# Mutating a minibinder against an OmpH family protein

The target is an OmpH family outer membrane protein from Myxococcia, or possibly one domain of it.

Target sequence: MSRRLTTAFVLALTAGVVVPPQAGAAAPAKLERVAVVQIQRVLLETKEGKKARKDLEKTFARNKARLDAKRSELEKKIRDLQRKAPMLSEAKLAERQQALMREQADLEQLAMSLQQEIADKEALLTEKIYRKAAKIVEQIALEEKLQIVFVRGEMTVLYADPRLDITNRVILAYDKKHR

Starting minibinder: MRRRTEEEWEELIDELAEKVEDGDPFEAFFEAYELILELFASGIPPSSRLGRAAQRVRRRALRRAFE

Computed backbone of the complex, before any changes:
């Protein structure tokens, strides 16, 4: 007795059933060709993203050096006034103390301004690179006939199959186009 | 390549917060910059508890660096 029950599968329960092609008005488009992109990886992994970080580091160091130099000059003025204070009239001492207080306030304002310059430069570099990446995503979507590409981020994509992720292709194309 | 747990992210953020206060805030700023990009790339949004915490650490690092 053979255990070849599979031959009995020719019971062909529905043998010869032909489903005719459906004809009619345009069916709703199926969502079959979609992708997702982790756009933040463009900043981390592209040559321009790495260069942008390096440029930011240089600006940060330069701004810190500017501030440190001005702090050192103010410190010298404070020490000089302390040394000279016993030799000054009350009116002259008060005048000089007031001038140093104004310089200290100006220095604090400079510190805040230099902080803001770093934040503004980071935002500008990020926007520039994301804008270029968006154009590359559009090119890939046209070439691959993608119907939609989602940016993986805040409240946009809870889950996506890793096969839908085109981030590595975006990074490679970015580096080819933006040397 | 293993995804980080919520507790692992919290530990990294806490370590950076300590570095901001007790270490070199210039280094901490750029470490936080990269950590935030990794956190967002992993799908954790900026508005989440972790996202807000990491961004606070980075802002604090920038402020400390110019104090």
């Amino acid at each position: 007795m053979s255990r070849r029950l599979t031959t009995a599968f020719v019971l062909a329960l529905t043998a010869g059933v032909v489903v005719p092609p459906q004809a009619g008005a345009a069916a709703p488009a199926k969502l079959e060709r979609v992708a997702v992109v982790q756009i933040q990886r463009v900043l981390l992994e592209t040559k321009e993203g790495k260069k942008a970080r390096k440029d930011l580091e240089k600006t940060f160091a330069r701004n810190k050096a500017r501030l440190d130099a001005k702090r050192s000059e103010l410190e010298k003025k404070i020490r000089d006034l302390q040394r000279k204070a016993p030799m000054l009239s009350e009116a002259k001492l008060a005048e000089r103390q007031q001038a140093l207080m104004r310089e200290q306030a100006d220095l604090e304002q400079l510190a805040m301004s230099l902080q803001q310059e770093i934040a503004d430069k980071e935002a500008l570099l990020t926007e520039k690179i994301y804008r270029k990446a968006a154009k590359i995503v559009e090119q890939i979507a046209l070439e691959e006939k993608l119907q939609i590409v989602f940016v993986r981020g805040e409240m946009t994509v809870l889950y996506a199959d890793p096969r839908l992720d085109i981030t590595n292709r975006v990074i490679l194309a970015y580096d080819k186009k933006h040397r | 390549m293993r995804r980080r747990t919520e507790e692992e992210w919290e530990e990294l953020i806490d370590e950076l917060a300590e570095k901001v206060e007790d270490g070199d805030p210039f280094e901490a700023f750029f470490e936080a910059y990269e950590l935030i990009l990794e956190l967002f790339a992993s799908g954790i949004p900026p508005s989440s508890r972790l996202g807000r915490a990491a961004q606070r650490v980075r802002r604090r690092a920038l402020r400390r660096a110019f104090e």

Nothing here is measured in a lab: every structure is predicted, and each effect is judged from the computed interface.

## E34W, E38L and R63S

The mutant carrying E34W, E38L and R63S is predicted to bind far more weakly than the starting design. In the original binder, Glu34 on helix 2 forms a salt bridge with the target's Arg53, while Glu38 and Arg63 only graze the target's Leu44 and Gln115. Tryptophan has no charge to pair with arginine, making E34W the likeliest culprit. However, the mutant has no reliable placement on the target, so its new contacts are unknown.

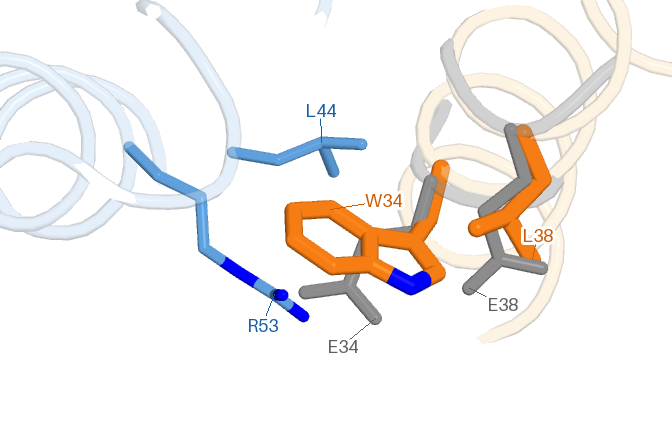
E34W and E38L overlaid on the earlier pose near target Leu44 and Arg53, with old side chains gray, new ones orange and target residues blue. These views use one predicted model apiece and draw its polar contacts as dashes; the discussion ignores those that don't recur across predictions.

## E34W, R63T and F66Y

Combining E34W with R63T and F66Y also scores far below the running best, which is still the starting design. No dependable complex emerges. Besides giving up the same salt bridge, this mutant alters Phe66 on binder helix 3, whose ring nestles among the target's Phe60, Leu67, Leu114 and Ile118. Tyrosine's hydroxyl may be costly to bury there, though the loss of Glu34 could be enough on its own.

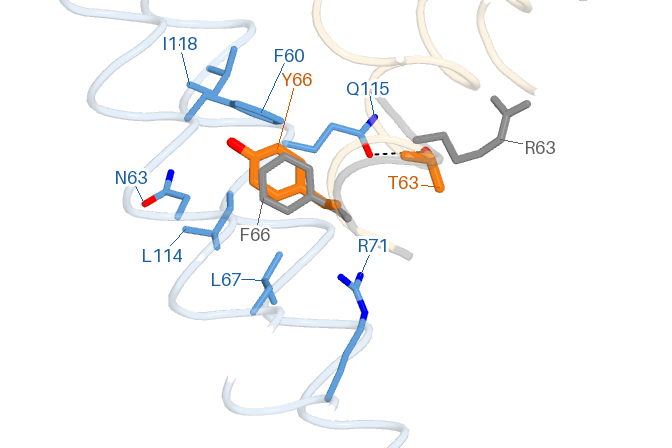
F66Y and R63T, with target residues including Phe60, Leu67, Gln115 and Ile118.

## F40Y and L62S

With F40Y and L62S, the modelled interaction gets much weaker. The binder's Phe40 rests against the target's Gln40, and its Leu62 lies against target Phe60, Gln115 and Ile118. Serine is short and polar, so it probably leaves that largely hydrophobic patch poorly covered. The mutant's position is too uncertain to separate this from the hydroxyl added at 40.

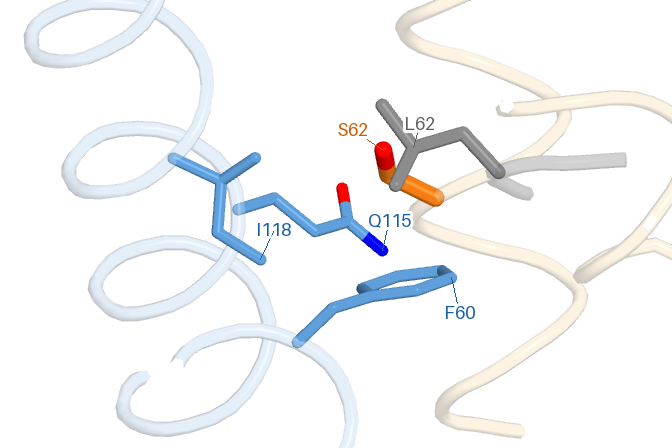
L62S beside target Phe60, Gln115 and Ile118.

## F29V and F30H

The F29V and F30H mutant scores below the running best, a clear drop though smaller than the previous ones. Both original rings, on binder helix 2, touch the target's Phe60. Phe29 also reaches target Ile118, and Phe30 reaches Leu56 and Glu57. Valine shortens one side chain and histidine makes the other more polar, which plausibly erodes the hydrophobic contact, but no trustworthy pose confirms it.

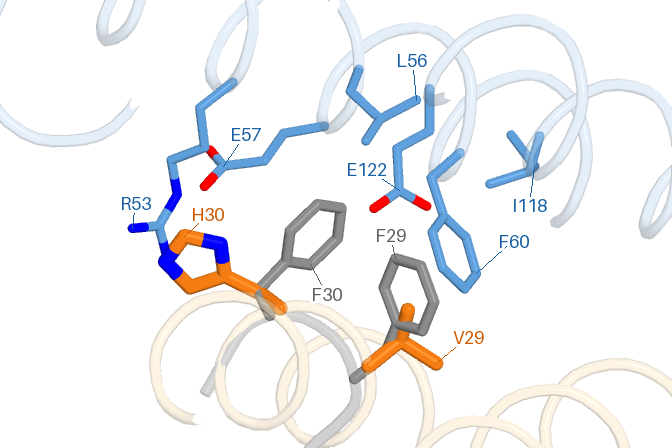
F30H and F29V overlaid on the earlier pose, near target Leu56, Glu57, Phe60 and Ile118.

## F26I, S47D and R58Y

Together, F26I, S47D and R58Y are predicted to weaken binding greatly, and the binder finds no settled position. Its Phe26 ordinarily leans on the target's Phe60, and Arg58 on helix 3 forms a salt bridge with target Glu122. Isoleucine gives up the flat ring and tyrosine the positive charge, so either could matter. Ser47, in a binder loop, has no consistent contact to lose.

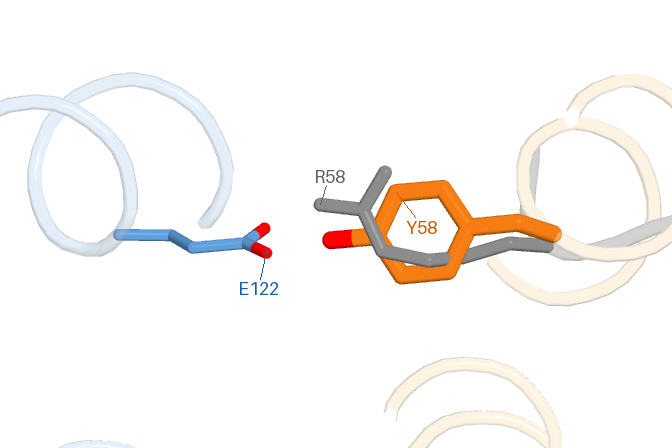
R58Y overlaid on the earlier pose, beside target Glu122.

## S47H and F66V

S47H with F66V falls far below the running best in the predictions. The binder's Phe66 spans two target helices, from Phe60 and Leu67 on one to Leu114 and Ile118 on the other. Valine is hydrophobic but probably too small to bridge them. With no reliable model of the complex, an indirect effect of the loop histidine cannot be excluded.

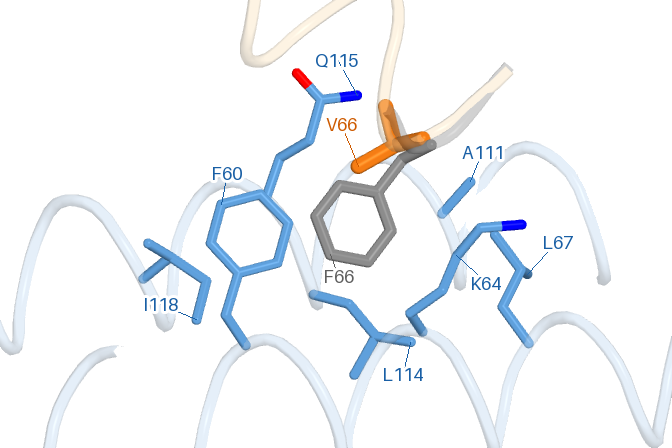
F66V overlaid on the earlier pose, among target Phe60, Leu67, Leu114 and Ile118.

## F26D, G43R and R58Q

The mutant with F26D, G43R and R58Q is predicted to bind much more weakly and cannot be placed with confidence. Aspartate puts a charge where the binder's ring met target Phe60, and neutral glutamine cannot form a salt bridge with target Glu122. Binder Gly43 only brushes the target's Arg152, so an arginine there could bring like charges together. Any of these may contribute.

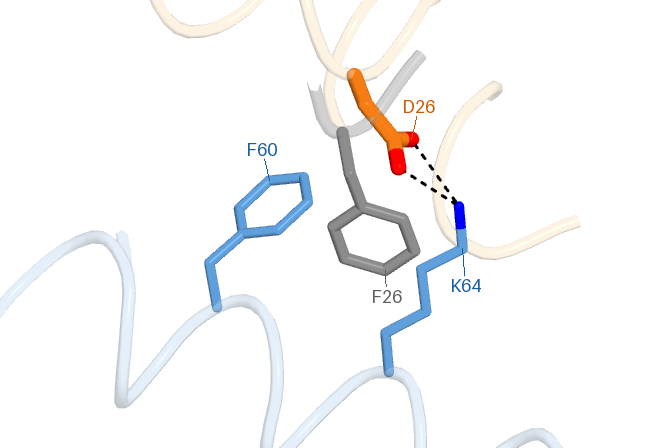
F26D near target Phe60 and Lys64.

## F29L and S47F

After F29L and S47F, the modelled interaction is far weaker, with no well-defined pose. Leucine keeps binder position 29 hydrophobic but, like valine, lacks the ring that lies against target Phe60 and Ile118. This suggests that shape matters here as well as hydrophobicity. Yet every mutant altering binder Ser47 has also dropped, so the loop remains a suspect.

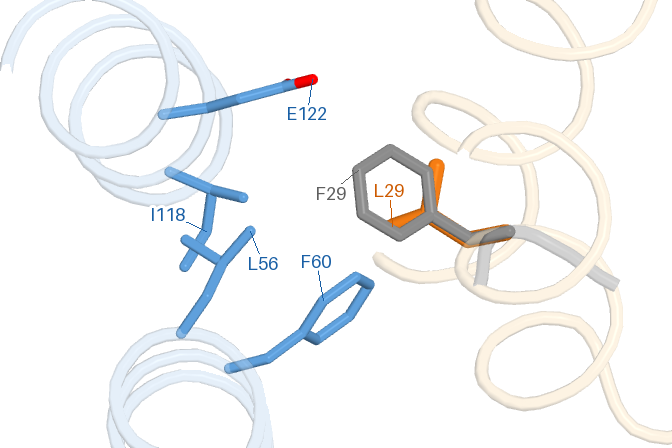
F29L overlaid on the earlier pose, near target Leu56, Phe60, Ile118 and Glu122.

## F26M, L37K and R58L

F26M, L37K and R58L together score far below the running best. The binder's Leu37 sits against the target's Gln40, Leu43 and Leu44, where lysine would bring a charge to a mostly nonpolar surface. The mutant also loses the ring facing target Phe60 and the charge facing Glu122. Its placement is unreliable, and the blame cannot be divided.

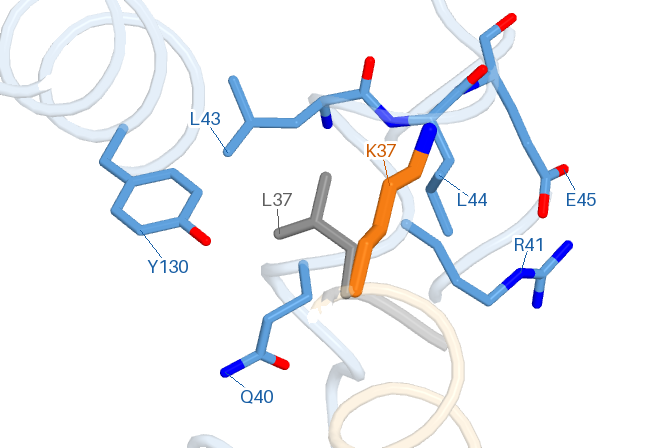
L37K overlaid on the earlier pose, near target Gln40, Leu43 and Leu44.

## F40L, P46I and L62V

The mutations F40L, P46I and L62V are predicted to loosen binding greatly, leaving no convincing complex. All keep nonpolar side chains but change their shape. In the binder, leucine replaces the ring against target Gln40, isoleucine replaces a rigid loop proline against Glu154, and valine shortens the reach toward Phe60 and Ile118. Hydrophobicity alone seems insufficient at one or more of these sites.

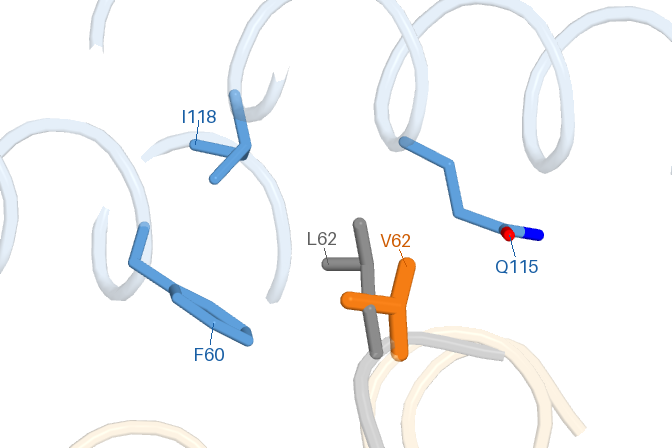
L62V overlaid on the earlier pose, beside target Phe60, Gln115 and Ile118.

## R63F and A65I

With R63F and A65I on binder helix 3, the modelled interaction gets far weaker. Ala65 fits against the target's Phe60, and a branched isoleucine may crowd that spot. Arg63 makes only a glancing contact with target Gln115, so a ring there may have little to gain. Both ideas rest on the starting structure, since the mutant's is uncertain.

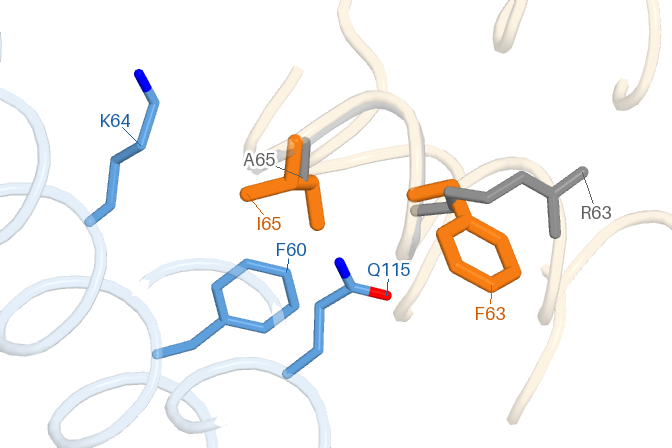
A65I and R63F overlaid on the earlier pose, near target Phe60, Lys64 and Gln115.

## L37F and E38D

The L37F and E38D mutant scores far below the running best and lacks a credible pose. Binder Glu38 hardly reaches target Leu44, and aspartate keeps its charge, so suspicion falls on position 37. Phenylalanine may be too bulky against the target's Leu43 and Leu44. Taken with the lysine mutant, this suggests a need for a medium-sized nonpolar side chain.

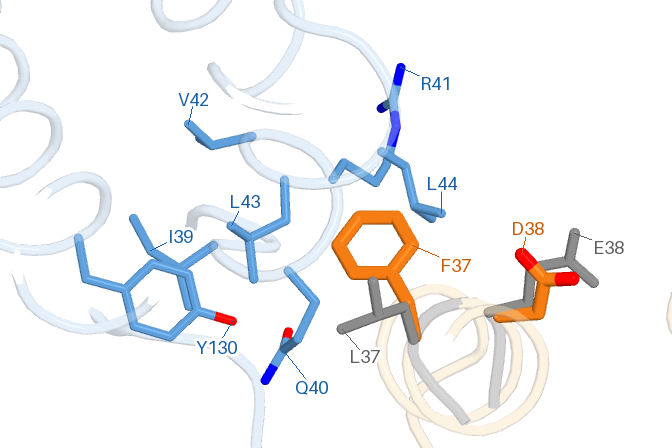
L37F and E38D overlaid on the earlier pose, near target Gln40, Leu43 and Leu44.

## F26M, P46L and L62F

F26M, P46L and L62F give a binder predicted to hold the target much more weakly, again without a dependable pose. Methionine removes a ring beside target Phe60, leucine changes the loop next to Glu154, and phenylalanine adds bulk toward Gln115 and Ile118. Smaller and larger residues at binder position 62 have both accompanied losses, hinting at a close fit for leucine, although neither is tested alone.

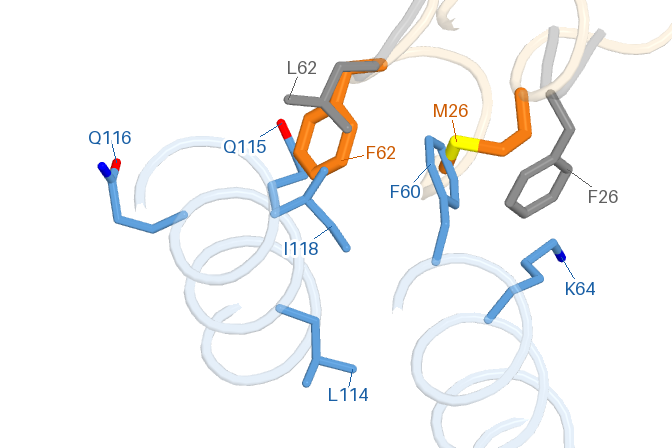
L62F and F26M overlaid on the earlier pose, near target Phe60, Gln115 and Ile118.

## E27K, F29Y and P46S

The mutant with E27K, F29Y and P46S is predicted to bind far more tightly and becomes the running best. Binder Tyr29 keeps the ring against the target's Phe60 and Ile118 and adds a hydrogen bond to Glu122. A hydroxyl suits this spot, where a hydrophobic patch borders an acidic side chain, and neither valine nor leucine could supply one.

Elsewhere in the binder, Phe30 gains contact with target Arg53, Ser46 only skims Glu154, and position 27 still makes no lasting contact. The new hydrogen bond is the most visible explanation, but the gain belongs to the three mutations together, and all are carried forward.

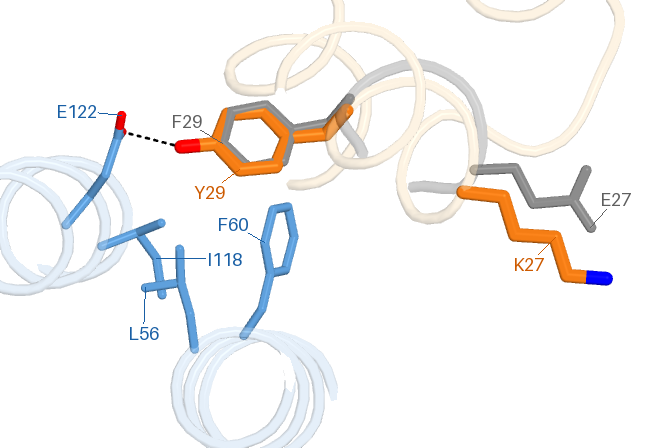
F29Y and E27K, with target Leu56, Phe60, Ile118 and Glu122.

## F30Y, S46L and E67N

Adding F30Y, S46L and E67N to the new running best makes the modelled interaction much weaker and the placement unreliable. Tyrosine, like histidine earlier, brings a polar group to binder position 30 near target Leu56 and Phe60. Leucine at 46 repeats the large nonpolar substitutions seen in other low-scoring mutants. The binder's Glu67 hydrogen-bonds to target Arg71 through its backbone, which asparagine could also do, although the side chain's negative charge is lost.

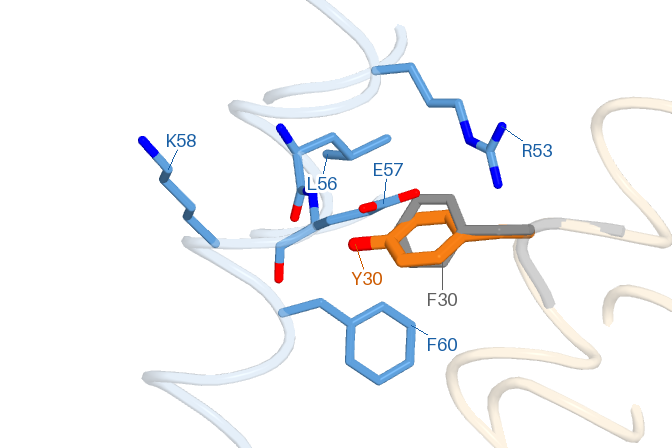
F30Y overlaid on the earlier pose, near target Arg53, Leu56, Glu57 and Phe60.

## F30L and R58K

The F30L and R58K mutant scores far above the running best, and both mutations are kept. Binder Lys58 preserves the salt bridge with target Glu122, unlike the uncharged residues tried there. Leu30 stays nonpolar and touches target Leu56, giving up the ring's contacts with Arg53, Glu57 and Phe60.

Neighbouring contacts shift too. Binder Phe26 leaves the target's Ala61 and gains Leu56 and Ile118, while binder Tyr33 gains a hydrogen bond to target Thr126. The binder's Tyr29 and Leu62 both lose touch with Phe60. The smaller leucine may let helix 2 settle more snugly, but its effect cannot be separated from that of the lysine.

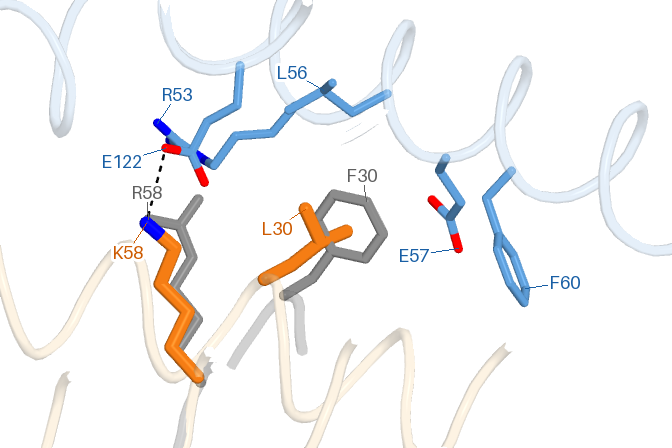
F30L and R58K, with target Arg53, Leu56, Glu57, Phe60 and Glu122.

## P45A, A61G and R63Q

With P45A, A61G and R63Q, the modelled interaction is essentially unchanged, so the running best stays. Pro45 in the binder loop rests on target Met155, whereas alanine only brushes Met155 and Glu154. Binder position 61 has no steady contact either way, and Gln63 lies against target Gln115 as arginine does. Binder Leu30 and Leu62 pick up target Glu57 and Ala119, respectively. The mutated sites appear tolerant of these changes, unless small effects cancel.

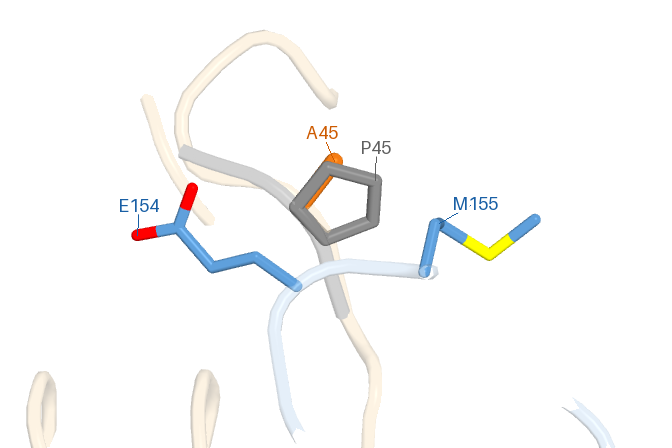
P45A beside target Glu154 and Met155.

## What the target wants from a binder

The best design overall carries E27K, F29Y, F30L, P46S and R58K. It is predicted to bind far more tightly than the start, with a confidently modelled interface.

Final sequence: MRRRTEEEWEELIDELAEKVEDGDPFKAYLEAYELILELFASGIPSSSRLGRAAQRVKRRALRRAFE

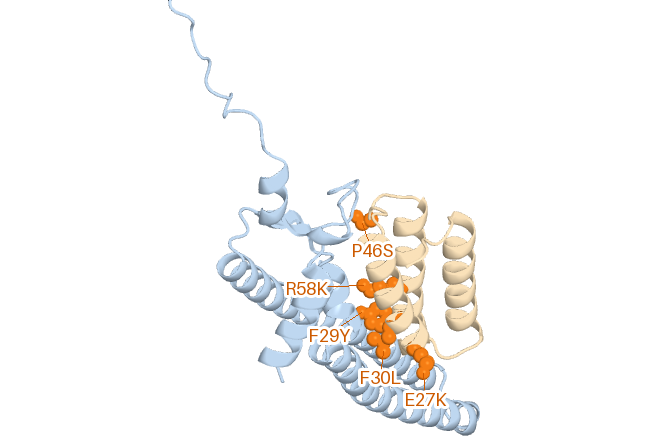
The final complex, with the target pale blue, the binder pale orange and side chains that differ from the start as orange spheres.

The predictions favor close nonpolar coverage of the target's Leu56, Phe60, Leu114 and Ile118. The binder supplies it with rings at 26, 29 and 66, leucines at 30 and 62, and a small alanine at 65. Further along helix 2, Leu37 covers target Leu43 and Leu44, while Phe40 meets Gln40 and forms a backbone hydrogen bond with Glu154.

Around these patches, the predictions favor matched polar partners. Binder Tyr29 and a positive charge at 58 engage target Glu122, Tyr33 hydrogen-bonds to Thr126, and Glu34 pairs with Arg53. The backbone at binder positions 66 and 67 bonds to target Arg71.

The predictions argue against neutralizing binder position 34 or 58, removing the ring at 26, 29 or 66, resizing Leu37 or Leu62, enlarging Ala65, and placing a polar residue at 30 or a large nonpolar one at 46. Every mutant combines several changes, so these preferences are inferences from patterns, and none is established for a single position.